Design review of a minibinder against an Acidobacteriota DUF4440 protein

The starting design was a 69-residue, three-helix minibinder that set its first and third helices against a DUF4440 domain-containing protein from Acidobacteriota.

Target sequence: MRKRIASVCVLAVLLACRADNPEAQVRKAFEACRVAVEAGDATAAMAPLDPAFRGPEGMDRATARFFLMGTFRQGKVGVTEVRNEVAVQGSEAIQAVDLILTSHGGGLLPQDATQRSFRLTWRKRQGEWLLQSVQSL

Starting binder: MAEELEEYVRFFKRYSKKNPRFKPVAEEMEKLIEAAKNAGASSDELKEVRKLLNRAFFNFFFGSSERRR

Folding the sequences together gives this model.
Amino acid sequence: MRKRIASVCVLAVLLACRADNPEAQVRKAFEACRVAVEAGDATAAMAPLDPAFRGPEGMDRATARFFLMGTFRQGKVGVTEVRNEVAVQGSEAIQAVDLILTSHGGGLLPQDATQRSFRLTWRKRQGEWLLQSVQSL
Amino acid sequence: MAEELEEYVRFFKRYSKKNPRFKPVAEEMEKLIEAAKNAGASSDELKEVRKLLNRAFFNFFFGSSERRR
Repeated sequence: MRKRIASVCVLAVLLACRADNPEAQVRKAFEACRVAVEAGDATAAMAPLDPAFRGPEGMDRATARFFLMGTFRQGKVGVTEVRNEVAVQGSEAIQAVDLILTSHGGGLLPQDATQRSFRLTWRKRQGEWLLQSVQSL
Repeated sequence: MAEELEEYVRFFKRYSKKNPRFKPVAEEMEKLIEAAKNAGASSDELKEVRKLLNRAFFNFFFGSSERRR
């Protein structure tokens, strides 16, 4: 009796779960990173990084992990979004962010608070948005 | 604390092979670590060295954004 009703409900849930807004998917992936950084969780912050990730000055995943772990040993970092623009084209996305970075403990930043702008490039692979690059602006 | 500084030295050597532009920074930081160890730096002094090392990373990777304004 419930096969046809269950099928319609599953299809409706699958359609809703597919999310017709890839921009929202990218923003969710970025937010998970931001939260992980504030939590001092290097593993969680690294999770969306593509294996071929490249940050500023050619920073790779291993370098990013070492930097984050060293940073978190010094103190807590706050990440506040001032601007966050996302443009999606197919399986790629470009994100421009203005962030206020705050530091307690003084080991990471030249100042207690500083504003930095970044361009992030994302690529969707196997249903997941992975961070391909970060460029300082 | 001393073990953490050795992790930095090992990482600097590996990363300098991948990015030669980092080599001058790595050499200066390795000299700082060695000087601190040779001087018998206290635990507090080693913490300051670690802060300088991490700040050098930050400036190398992110300092160029200020120069690109």

The binder's aromatic side chains gathered around Thr63, Phe66 and Phe67 on a target helix. At the edges, its Glu4 and Glu7 paired with target Arg73, its Lys18 with Asp60, and its Arg21 with Glu57. All structures and binding effects here were computed and would need experiments to confirm them. Each mutant was built on, and compared with, the best design so far, called the incumbent.

The first mutant, E66D, shortened a binder loop residue with no steady target contact. The predicted interaction was essentially unaffected. Asp66 kept the charge and also stayed clear of the target.

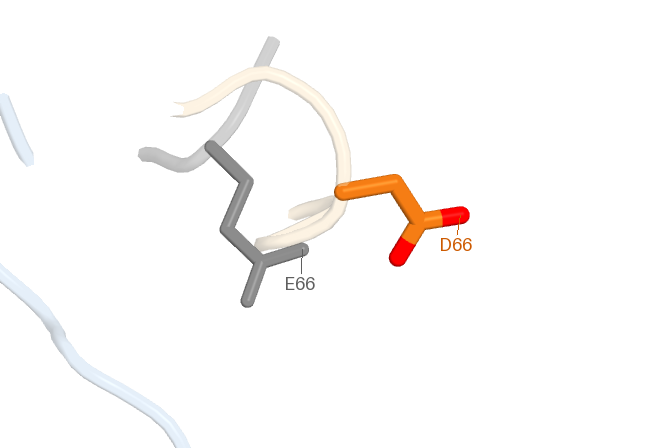
E66D with no target residue nearby, in the close-up colours of gray for old side chains, orange for new and blue for the target. Dashes in these pictures mark polar contacts in a single prediction; the text counts only contacts that most of the models share.

R50F, F57W and F58G came together on the binder's third helix. Arg50 had made a backbone hydrogen bond to target Gln74, Phe57 had rested on Phe66 and Phe67, and Phe58 on Phe67, Leu108, Leu109 and Arg116. Predicted affinity fell below the incumbent's. The mutant could not be placed reliably. Glycine may have destabilized the helix or tryptophan crowded the interface, but neither was isolated.

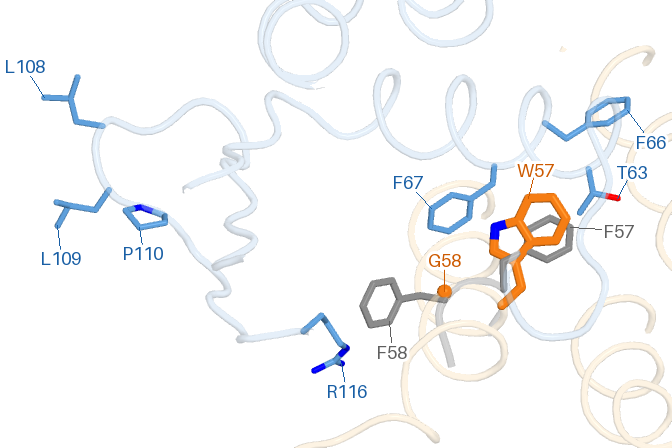
F58G and F57W beside target Phe66, Phe67, Leu108 and Leu109.

K18R altered the binder's salt-bridge partner for target Asp60. For predicted binding, the change was neutral. Arg18 kept the bridge, presumably the important feature, while coming close to the like-charged target Arg54. Elsewhere, binder Arg50 settled against Gln74 and binder Phe58 left Leu108.

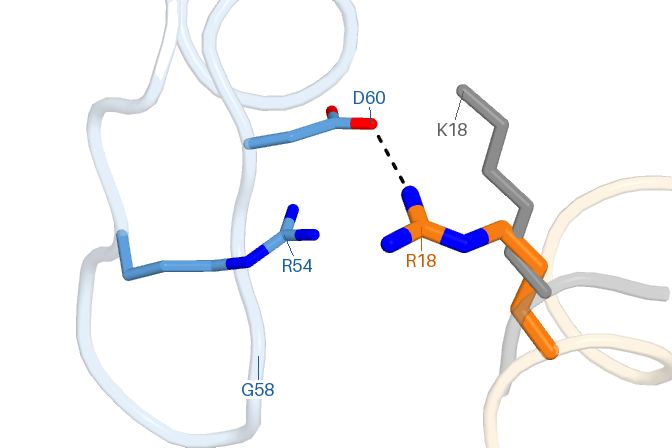
K18R with target Arg54, Gly58 and Asp60.

E4Y replaced a binder glutamate that lay against target Arg73 and formed a salt bridge with it. The computed strength of binding held. Tyr4 still leaned on Arg73, so either the bridge mattered little or the ring made up for it.

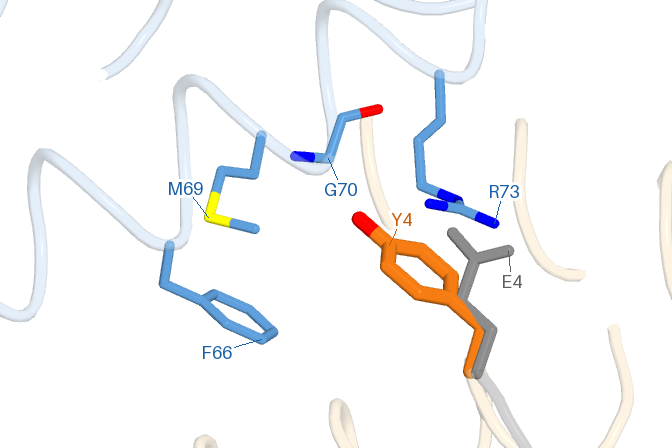
E4Y near target Phe66, Met69 and Arg73.

E7K, F58I and F60W changed the binder's other bridge to target Arg73, its ring on Phe67, Leu108, Leu109 and Arg116, and its ring against Glu57, respectively. The predicted interaction suffered. No dependable arrangement emerged. Lysine facing Arg73 could have been repelled, though the other changes may have contributed.

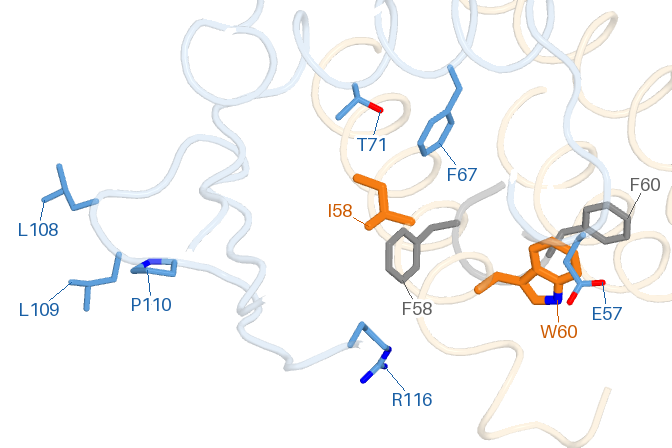
F58I and F60W with target Glu57, Phe67, Leu109 and Arg116.

N19Q lengthened a binder loop residue that hydrogen-bonded to the backbone of target Glu57. The mutant showed a predicted gain in affinity and became the incumbent. Gln19 made the same bond, so the contacts did not explain the gain, although extra reach may have eased the geometry.

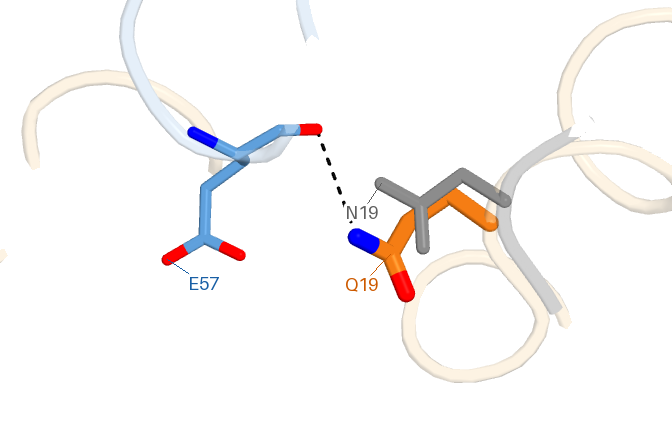
N19Q beside target Glu57.

N54H put a ring where the binder's asparagine had hydrogen-bonded to target Thr71. It proved neutral for modelled binding and was set aside. His54 bonded to both the side chain and backbone of Thr71 and fitted against Phe67, Gly70, Thr71 and Gln74, while binder Glu4 stopped leaning on Arg73. A richer set of contacts was apparently not enough.

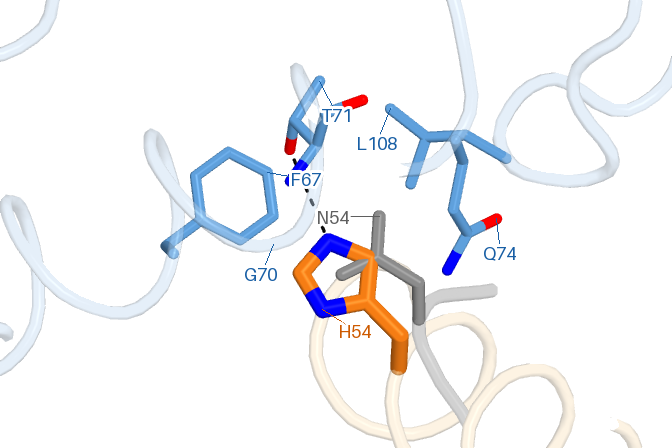
N54H among target Phe67, Gly70, Thr71 and Gln74.

F58D replaced the binder ring that now lay on target Phe67, Leu109, Pro110 and Arg116. Predicted binding strength shrank sharply, and the binder's position became uncertain. The likely cost was stripping water from a carboxylate in a mostly nonpolar patch, even with Arg116 nearby.

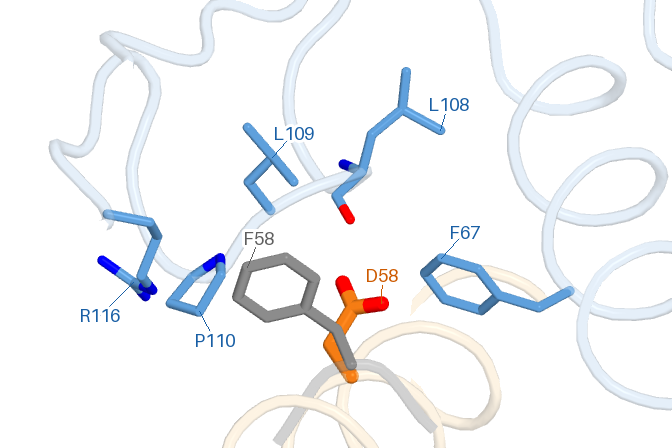
F58D, overlaid on the earlier pose, near target Phe67, Leu109, Pro110 and Arg116.

K18L removed the binder's charge opposite target Asp60. The modelled interaction weakened, with no trustworthy placement. Since arginine had served and leucine could not form a salt bridge, the position seemed to need a positive charge.

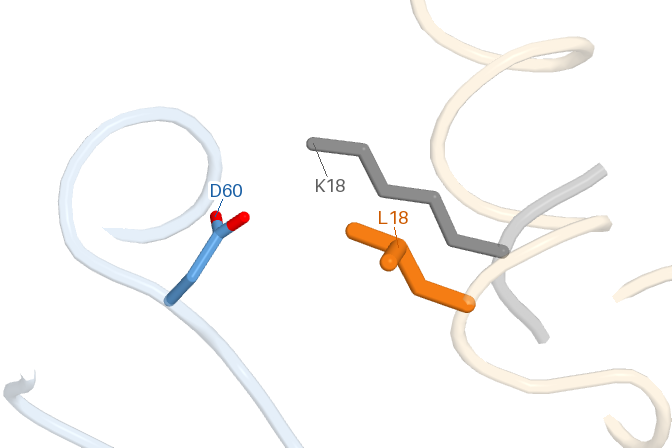
K18L opposite target Asp60.

E7R reversed the charge of a binder residue bridged to target Arg73. A large loss in affinity relative to the incumbent was predicted. The complex had no well-defined arrangement. Repulsion from Arg73 was the probable cause, consistent with the earlier mutant containing E7K.

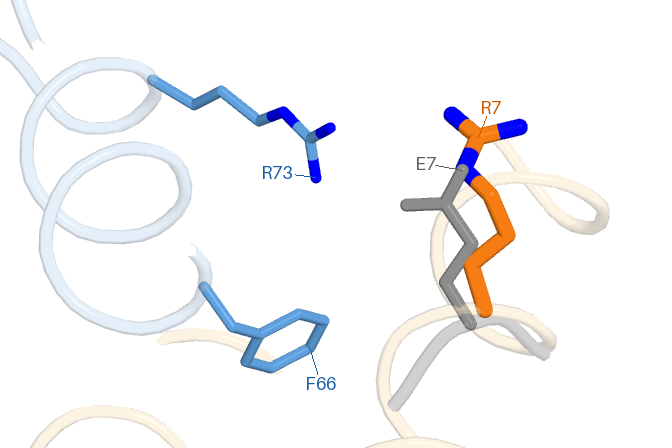
E7R, overlaid on the earlier pose, near target Phe66 and Arg73.

M29S, N54H and F58S were combined. Binder Met29 had no steady target contact, Asn54 bonded to target Thr71, and Phe58 covered Phe67, Leu109, Pro110 and Arg116. For predicted binding, the set was highly beneficial, and all three changes entered the incumbent.

Ser29 stayed off the target and Ser58 touched only Phe67. His54 made its previously seen contacts and added a hydrogen bond to the Phe67 backbone. Binder Phe57 reached Thr63, while Glu7 lost its bridge to Arg73. A small, uncharged residue at 58 may have let the helix seat better, but no single change could be credited. Evidently neither the ring at 58 nor the Glu7 bridge was indispensable.

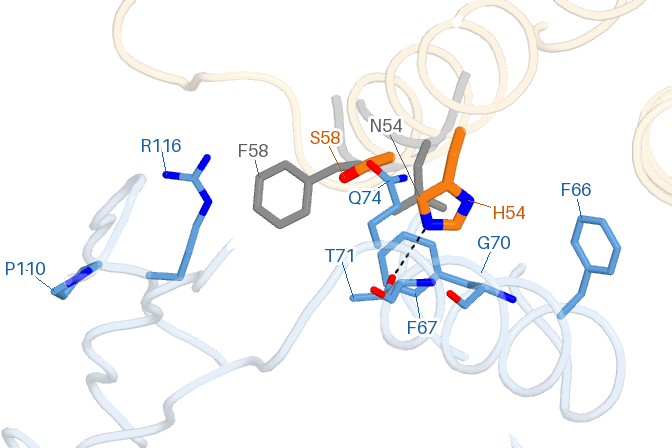
N54H and F58S with target Phe67, Gly70, Thr71, Gln74 and Arg116.

R21K, K51H and F61W followed. Binder Arg21 had bridged to target Glu57, Lys51 had grazed Gln74, and Phe61 had rested on Pro56, Glu57, Met59 and Thr63. Computed binding strength dropped steeply. Lys21 only brushed Glu57, His51 hydrogen-bonded to Gln74, and Trp61 extended the old ring's contacts to Phe67. The lost bridge, the added bulk, or both may have outweighed the new contacts.

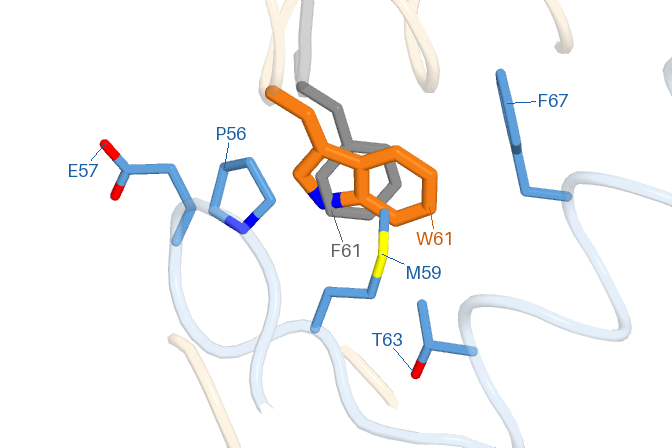
F61W among target Pro56, Glu57, Met59, Thr63 and Phe67.

E7D shortened a binder side chain that by then lay against target Phe66. The predicted interaction was about the same. Asp7 hardly reached Phe66, suggesting that this contact was worth little and that either acid would serve.

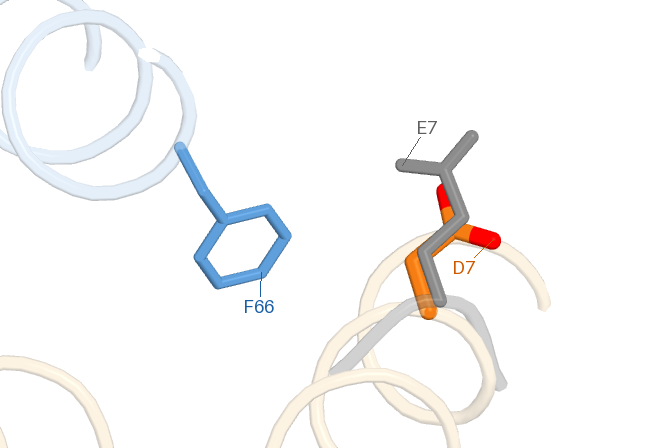
E7D beside target Phe66.

K18R was tried on the current incumbent, where binder Lys18 still paired with target Asp60. Predicted affinity was on a par with the incumbent's. Arg18 preserved the bridge, again pointing to charge rather than shape.

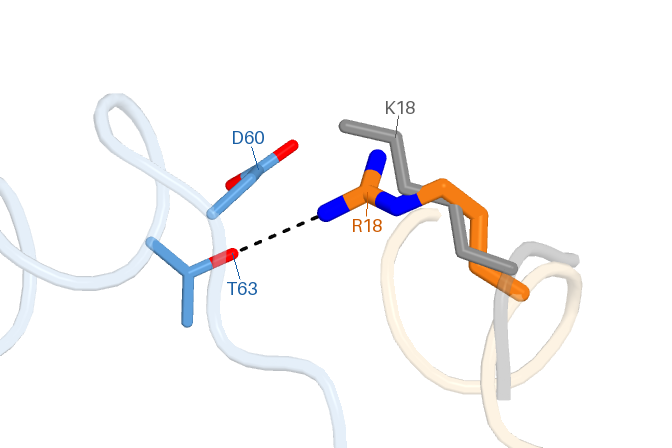
K18R with target Asp60 and Thr63.

F61L exchanged the binder ring on target Pro56, Glu57, Met59 and Thr63 for a smaller aliphatic group. The change was strongly beneficial to predicted binding and was carried forward. Leu61 contacted Met59 and Phe67, and binder Gln19 shifted its hydrogen bond from the backbone of Glu57 to the side chain. Leucine probably fitted better between the target's loop and helix, in keeping with the poor showing of the mutant containing tryptophan here.

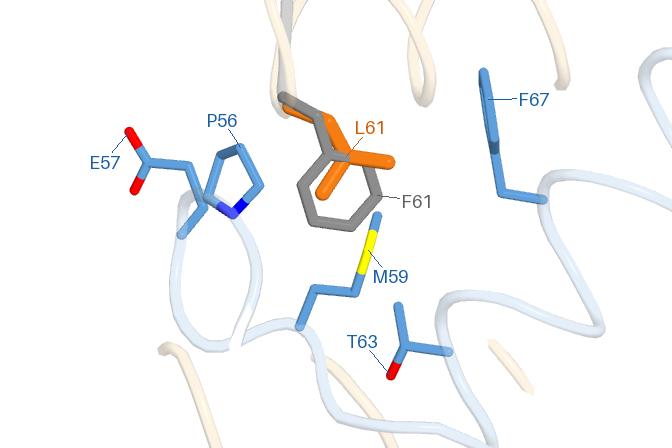
F61L among target Pro56, Glu57, Met59, Thr63 and Phe67.

K47R altered a residue on the binder's third helix with no lasting target contact. Modelled binding strength was maintained. Arg47 made no contact either, as might be expected of a conservative swap outside the interface.

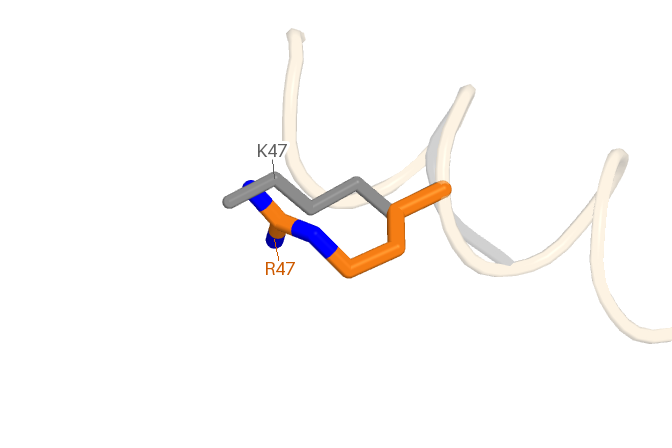
K47R, with no target residue close enough to draw.

K18R, V25T and E66K were made together. Of these binder positions, only Lys18 had steadily engaged the target, at Asp60. The predicted interaction suffered badly, and the binder could not be positioned with confidence. K18R alone had been harmless in earlier backgrounds, so a polar residue at 25 may have disturbed the fold, or the changes may have combined poorly.

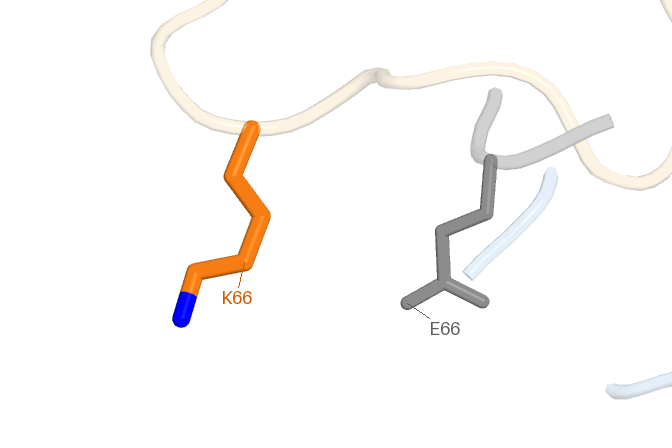
E66K, overlaid on the earlier pose, with no target residue nearby.

E7D, F57M and F60V changed binder residues that had, respectively, skimmed target Phe66, rested on Thr63, Phe66 and Phe67, and lain against Glu57. Predicted affinity fell far below the incumbent's. Asp7 touched Phe66, Met57 lost Thr63, and Val60 scarcely met Glu57. Binder Arg14 gained a hydrogen bond to Thr63, but Phe11 left Phe66 and Lys18 lost its bridge to Asp60. As E7D had been tolerated before, removing one or both rings probably loosened the interface.

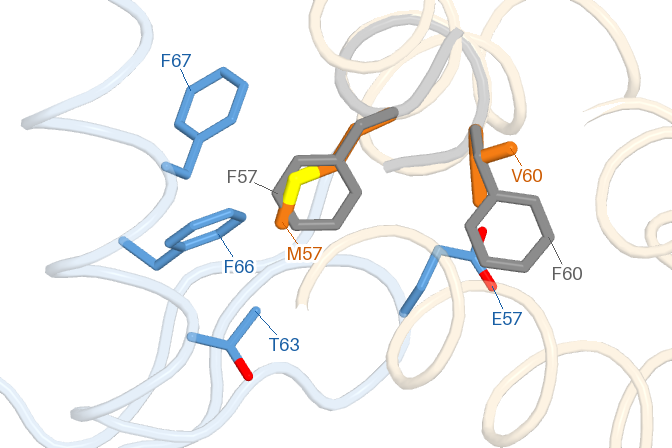
F57M and F60V with target Glu57, Thr63, Phe66 and Phe67.

N59D, S65A and E66K changed binder residues with no steady hold on the target. Together they were neutral for computed binding and were not kept. None of the replacements made steady contact. The tolerance of E66K here cast more suspicion on V25T in the earlier combination, without proving it responsible.

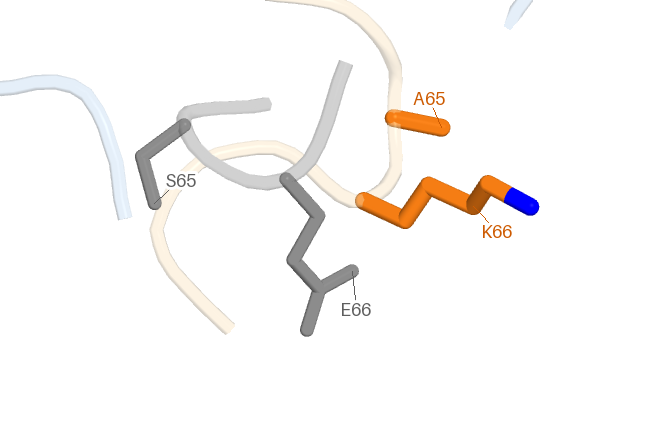
S65A and E66K, with the old binder overlaid on the new pose and no target residue nearby.

The best design overall carried N19Q, M29S, N54H, F58S and F61L. It was predicted to bind far better than the start, with a confidently modelled interface.

Final binder: MAEELEEYVRFFKRYSKKQPRFKPVAEESEKLIEAAKNAGASSDELKEVRKLLHRAFSNFLFGSSERRR

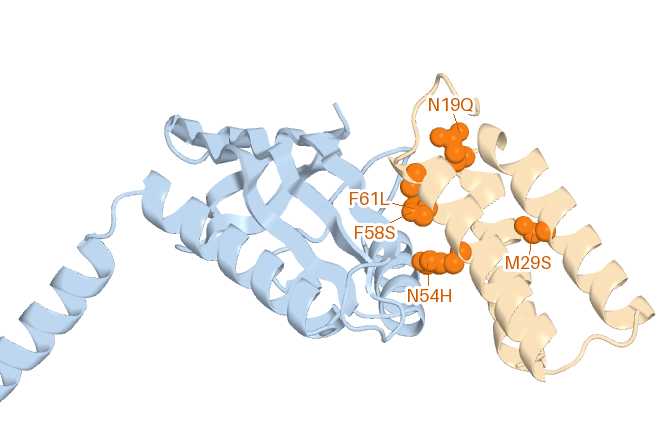
The final complex, with the target in pale blue, the binder in pale orange and side chains that differ from the start as orange spheres.

The predictions favored a close-fitting hydrophobic center over target Met59, Thr63, Phe66 and Phe67. Binder Tyr8, Phe11, Tyr15 and Phe57 supplied rings there, with Phe60 against Glu57 and Phe62 reaching Pro56, Phe67, Arg116 and Phe118. Of these, only 57 and 60 were varied, always in combinations, and those results favored keeping phenylalanine. The clearest single lesson was leucine over an aromatic at binder position 61. Small, neutral Ser58 and hydrogen-bonding His54, facing target Thr71, were favored as a set with Ser29.

At the rim, the predictions favored lysine or arginine at binder position 18 for target Asp60, and glutamine at 19 and, less certainly, arginine at 21 for Glu57. Binder position 7 accepted either acid, and position 4 accepted glutamate or tyrosine. The predictions argued against a positive charge at 7 near target Arg73, aspartate at 58 and a nonpolar residue at 18. They also cautioned against judging a change by added contacts, since the largest computed gains came in mutants with a smaller side chain at 58 or 61.